# Substitutions in a nanobody against a PqqD family protein

The target is a PqqD family protein from Gammaproteobacteria incertae sedis.

Target sequence: MKMDLDKTKYFFRIVPFNAEGEQISVIDVLENFSANELDAWLGTVVALADGQHTVQELFDHLGGHYEAGPPESFETTLGSVFDRLLEAEVIRLGDEQVELPEYLAVPFNLQERETAIESMVSDGYITQEHLTKH

Starting nanobody sequence: QVQLQESGGGLVQAGGSLRLSCAASGSSLSIIIMGWYRQAPGKQRELVAAILSNGRAIYANSVKGRFTISRDNAANTVYLQMNSLKPEDTAVYYCNVLALTSNGLIYQYWGQGTQVTVSS

Predicted starting complex, target first:
């Protein structure tokens, strides 16, 4: 069942992401850090999911790019993008601003990999057992 | 399209200072992340510092306490103040920008790079 999107909530990434030119990908840390490419709408929401903005602020920001106002399907399309990202556990909603750990705040492919992984283990984001088993 | 104009590199003695600048210009855009990366010969490009739109700064461990990143949001310009420079800081320094452009798409842009050489 599709849930009603509470646009007063802040939205934030809960997985790492890569940025390579125009391509945004999400990183599956449990599948050997494999990258999953996103289409442009999904990638845009993920890239903007910094925990510092509400869903409504995102709708207003993207909707403001249309000179004559957004098309009728804009609300439904962007809402569907959010539903997909929430169901896939790529983003989460919260009542307050969230300060992301560095490995989620900056594109993963632009960070020092070993340092980022050490922080993930230290924070309990992944376990050492996962790393040794592959 | 976004264009990046880097400046401020050069030759400096160990213990000296340099200030790098990178100005982003182009179509209407929302800059999400600005940062500095560096690459020494034979090494992979590595993060030096990044600054988020809200002013939060992130630094590589090797530069913490010596380098300061800042941004001027009105000018879409990022700065890197590099103090207490060491020979191991010698590298080409690259500006990187992640931006939402007027097309509604996310793009990552790299500058051409500016050489920083620290002599002992």

All structures and binding effects here are computed rather than measured, so they may be mistaken.

## 1. Y107T

For the Y107T mutant, binding to the target probably improves. In CDR3, threonine lies against target E22 just as tyrosine did, while binder L100 loses its contact with target H61. The aromatic ring seems dispensable, though the contacts do not explain the gain. This mutant becomes the parent sequence, on which the next substitution is made.

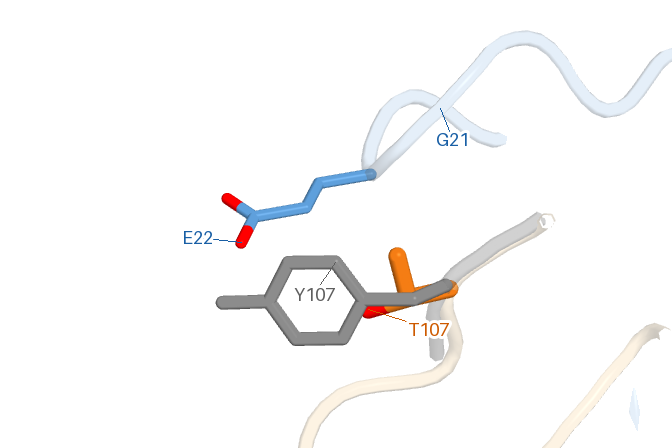
Y107T beside target G21 and E22, with the old side chain in gray, the new one in orange and target residues in blue. Here and below, any dashes link polar atoms that lie close in one sampled model; a bond that most other predictions lack is treated as absent in the text.

## 2. L98Y

Once L98Y is introduced, the predicted interaction weakens sharply. This CDR3 leucine rests on F17 in a target strand, and with tyrosine the nanobody can no longer be placed reliably. A larger, hydroxyl-bearing ring may fit this hydrophobic contact poorly. L98 stays.

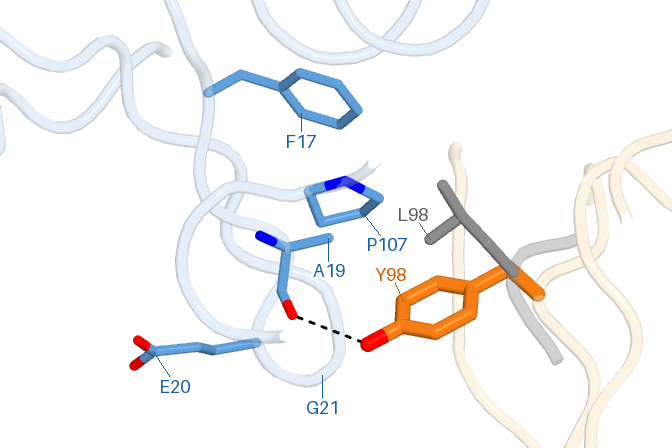
L98Y with target F17, A19, G21 and P107.

## 3. I58N

I58N makes predicted binding much weaker. The CDR2 isoleucine sits against E102 in a target helix, whereas the mutant has no dependable binding geometry. A plausible reading is that the site needs nonpolar surface, which a short amide supplies poorly. The parent sequence is kept.

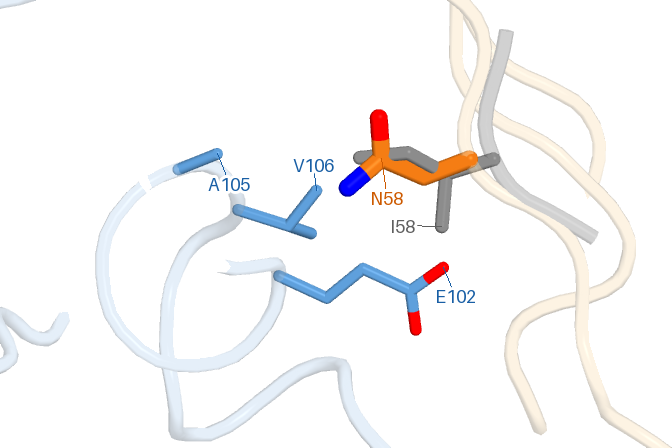
I58N near target E102, A105 and V106.

## 4. I58F

I58F is computed to be favorable. Phenylalanine keeps the contact with target E102 and also reaches A105 and V106, so the ring probably covers a nonpolar patch more fully than isoleucine does. Elsewhere, binder L29 meets target H65, and binder G104 gains a backbone hydrogen bond to target T44. I58F joins the parent sequence.

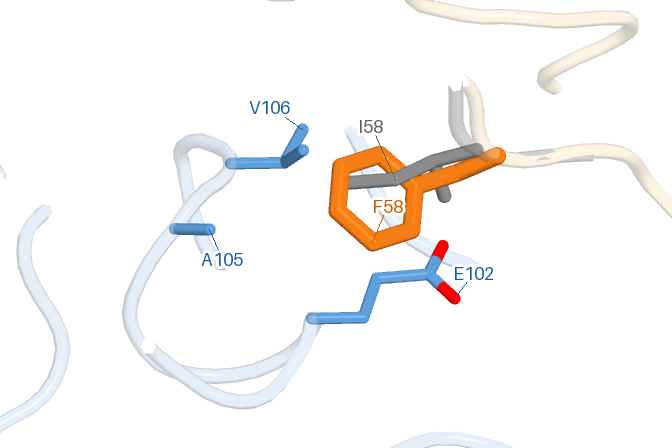
I58F near target E102, A105 and V106.

## 5. L105R

Under L105R, predicted affinity holds about steady. The CDR3 leucine only grazes target E22, A40 and T44, while arginine forms a salt bridge with E22 and leans on A40. Binder I33 picks up target P107, and binder L29 lets go of target H65. The salt bridge may only just repay the cost of pulling its charges away from water. L105 is retained.

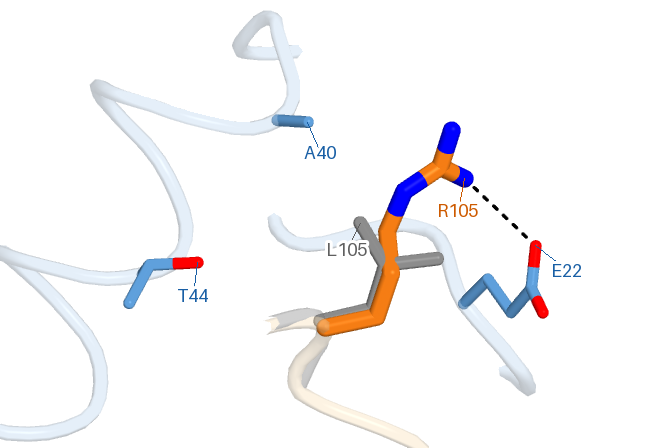
L105R among target E22, A40 and T44.

## 6. L29T, A50K and G104K

For modelled binding, L29T, A50K and G104K together are strongly detrimental. In the parent sequence, L29 in CDR1 touches target H65, A50 in CDR2 touches target V106, and G104 in CDR3 makes its backbone hydrogen bond to target T44. The mutant yields no trustworthy complex to compare. A long, charged lysine could be hard to accommodate beside target V106, but no single substitution can be blamed. All three are dropped.

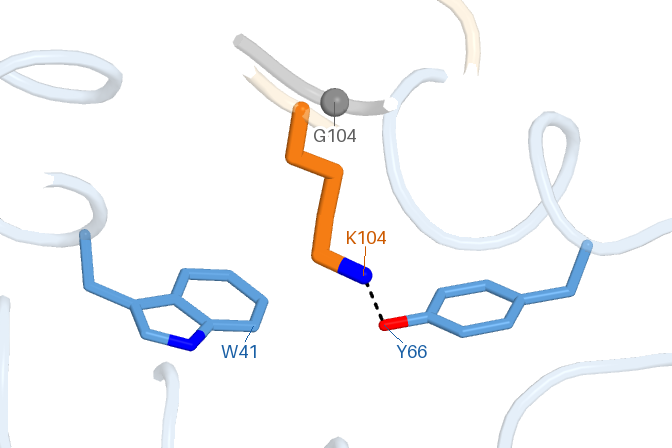
G104K with target W41 and Y66.

## 7. G104L, T107G and Q108N

With G104L, T107G and Q108N, all in CDR3, binding is expected to improve. L104 keeps the backbone hydrogen bond to target T44 and adds packing against target H65 and Y66. G107 merely brushes target G21 and E22, giving up threonine's closer contact with the latter. N108 trades glutamine's hydrogen bond to the backbone of target A19 for packing on that residue, and preserves the main-chain hydrogen bond with target G21.

Leucine against two aromatic rings is an attractive explanation, although this mutant cannot separate the contributions. All three substitutions enter the parent sequence.

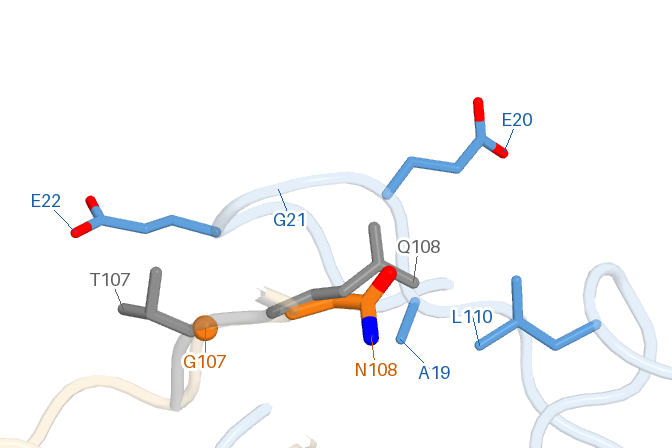
Q108N and T107G alongside target A19, G21, E22 and L110.

## 8. N96Y, L104G and I106V

Once N96Y, L104G and I106V are introduced into CDR3, the modelled interaction weakens. Y96 settles against target L110, which asparagine hardly reached. However, G104 loses target H65 and Y66 along with the hydrogen bond to T44, and V106 holds target T44 and A47 but falls short of I24 and L48.

New contacts appear from binder L100 to target H65 and from binder N103 and L105 to target E22. The losses probably outweigh these additions, and the parent sequence stands.

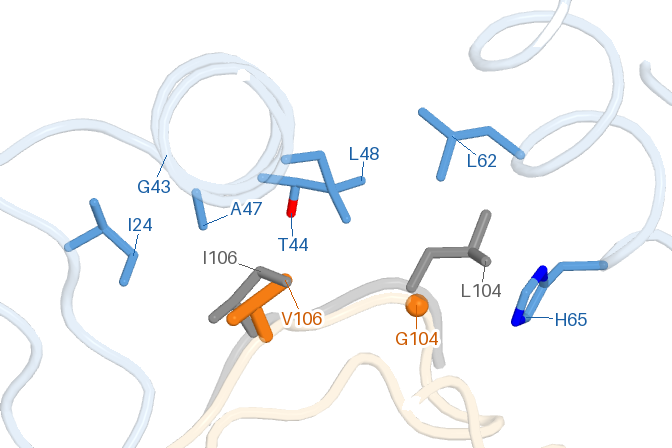
I106V and L104G with target I24, T44, A47, L48 and H65.

## 9. G107T

G107T makes little difference to predicted binding. The restored threonine presses on target G21 and E22, where glycine made only glancing contact, and binder R56 gains a salt bridge to target E99. This suggests that the gain in mutant 7 owes more to G104L, Q108N or both than to T107G. The parent sequence keeps G107.

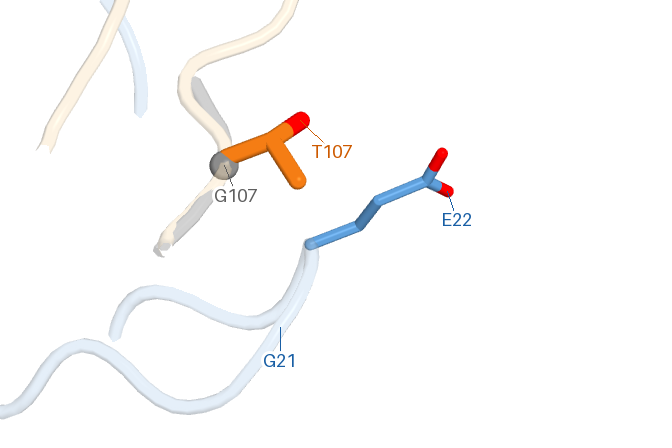
G107T beside target G21 and E22.

## 10. S30D, N54G and L98R

The combination of S30D, N54G and L98R is predicted to be highly unfavorable. In CDR1, D30 hydrogen-bonds to target H61, which serine scarcely touched, and in CDR2, G54 gives up a marginal contact with target Q52. R98 leaves target F17 to lie against target A19 and hydrogen-bond to its backbone.

Some contacts form elsewhere, including binder L104 with target W41, but binder I106 loses target I24 and T44, and binder N108 loses its packing on target A19. Given L98Y, I suspect the removal of leucine, though the other substitutions may contribute. None is carried forward.

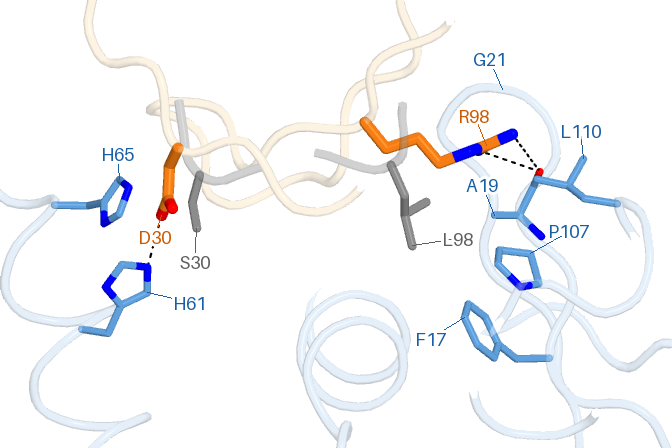
L98R and S30D with target F17, A19, H61 and H65.

## 11. F58N

Under F58N, computed affinity goes down. Asparagine still meets target E102 but loses A105 and V106, and a salt bridge from binder R56 to target E99 does not rescue it. Asparagine has now fared worse than both isoleucine and phenylalanine, which supports a preference for hydrophobic bulk here. F58 stays.

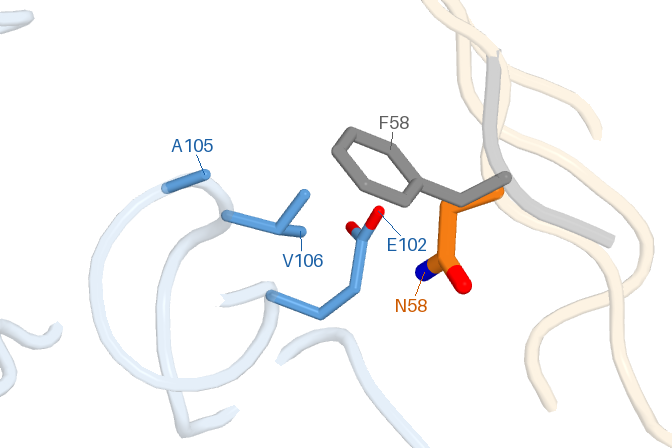
F58N near target E102, A105 and V106.

## 12. R56H

For predicted binding, R56H is essentially neutral. The CDR2 arginine lies along target E99 and hydrogen-bonds to the backbone of target L100, whereas histidine only skims E99. Binder N54 gains a hydrogen bond to target Q52, which might offset some of the loss. R56 remains in the parent sequence.

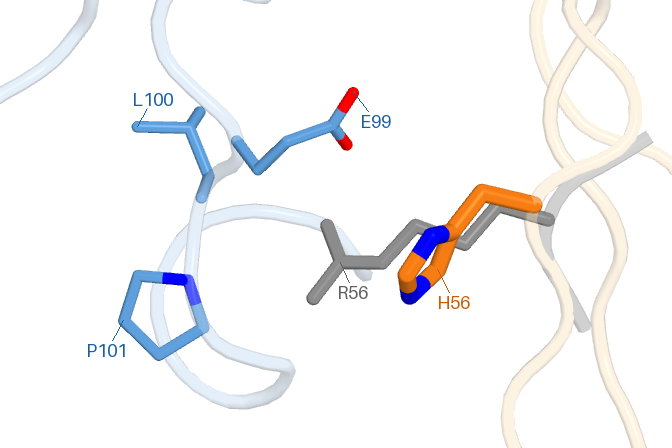
R56H next to target E99, L100 and P101.

## 13. R56Y

For the R56Y mutant, binding is expected to deteriorate. Tyrosine stays against target E99 but loses the hydrogen bond to target L100, and binder N54 again bonds to target Q52. Histidine makes the same exchange of hydrogen bonds without penalty, so that alone cannot explain the decline. Perhaps the bulkier ring is harder to accommodate. R56 is kept.

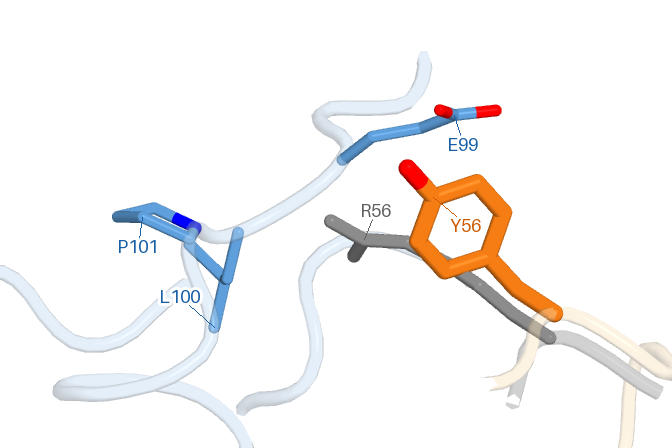
R56Y next to target E99, L100 and P101.

## 14. I106V

With I106V introduced alone, the modelled interaction persists largely unaltered. Valine again keeps target T44 and A47 while losing I24 and L48. New contacts may compensate: binder L100 meets target H65, binder L104 meets target W41, and binder Y109 hydrogen-bonds to target E22. The decline in mutant 8 therefore probably involves L104G or N96Y, alone or through the combination. The parent sequence retains I106.

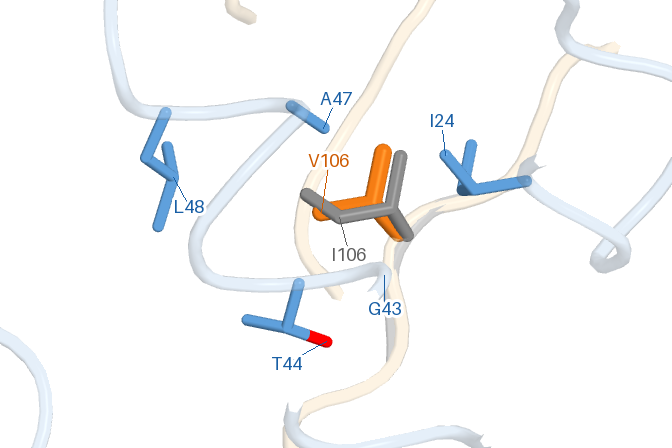
I106V among target I24, T44, A47 and L48.

## 15. I32L

I32L leaves predicted binding much the same. In CDR1, leucine preserves isoleucine's contact with target L48 and adds neighboring A47. This part of the target helix seems to accept either aliphatic shape. I32 stays.

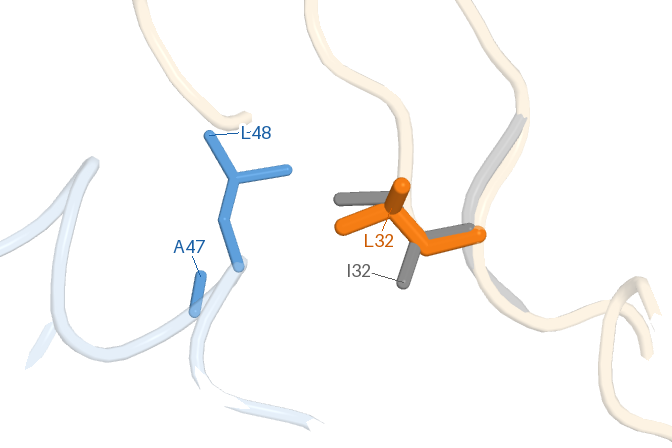
I32L beside target A47 and L48.

## 16. N108V

N108V has no appreciable effect on computed binding. Valine keeps the packing on target A19 and the main-chain hydrogen bond with target G21, and also touches target L110. That hydrogen bond needs no side-chain amide, which may explain the tolerance. The parent sequence is unchanged.

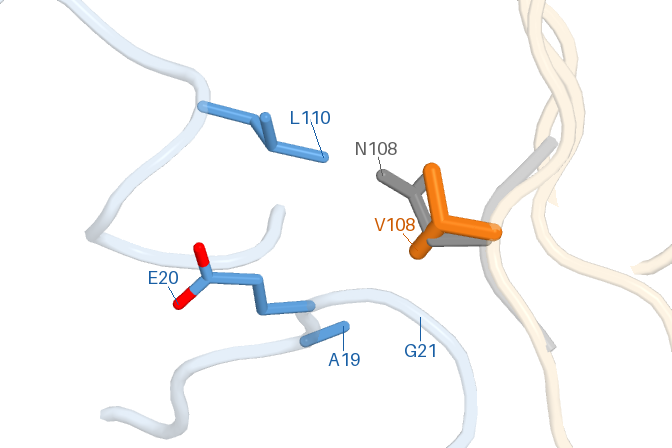
N108V with target A19, G21 and L110.

## What this target wants from a binder

The best design overall is mutant 7, which differs from the start by I58F, G104L, Y107G and Q108N. It is predicted to bind far better than the starting nanobody, and its interface is modelled with confidence.

Final sequence: QVQLQESGGGLVQAGGSLRLSCAASGSSLSIIIMGWYRQAPGKQRELVAAILSNGRAFYANSVKGRFTISRDNAANTVYLQMNSLKPEDTAVYYCNVLALTSNLLIGNYWGQGTQVTVSS

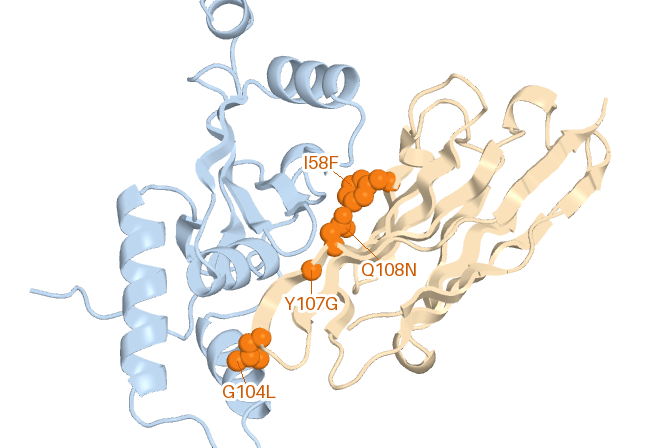
The final complex, with the target in pale blue, the binder in pale orange and side chains that differ from the start as orange spheres.

The predictions favor well-fitted hydrophobic side chains in CDR2 and CDR3. The clearest cases are phenylalanine at binder position 58, across target E102, A105 and V106, and leucine at 98, on target F17. Leucine at 104, against target H65 and Y66, also looks useful, although it is never tested alone. Binder positions 32 and 106 suit aliphatic residues facing the target helix around A47, and framework Y37 and W110, never varied, rest on target L110.

Backbone hydrogen bonds tie binder positions 104 and 108 to target T44 and G21, respectively. The models accept asparagine or valine at 108, glycine or threonine at 107, and arginine or histidine at 56.

They disfavor asparagine at 58 and tyrosine at 56, 98 or 107. Arginine at 98 and lysine at 50 or 104 are suspect, but only on evidence from combined substitutions. Added salt bridges to target E22 or E99 come with no clear predicted gain, so the models favor covering the target's nonpolar patches over matching its charges.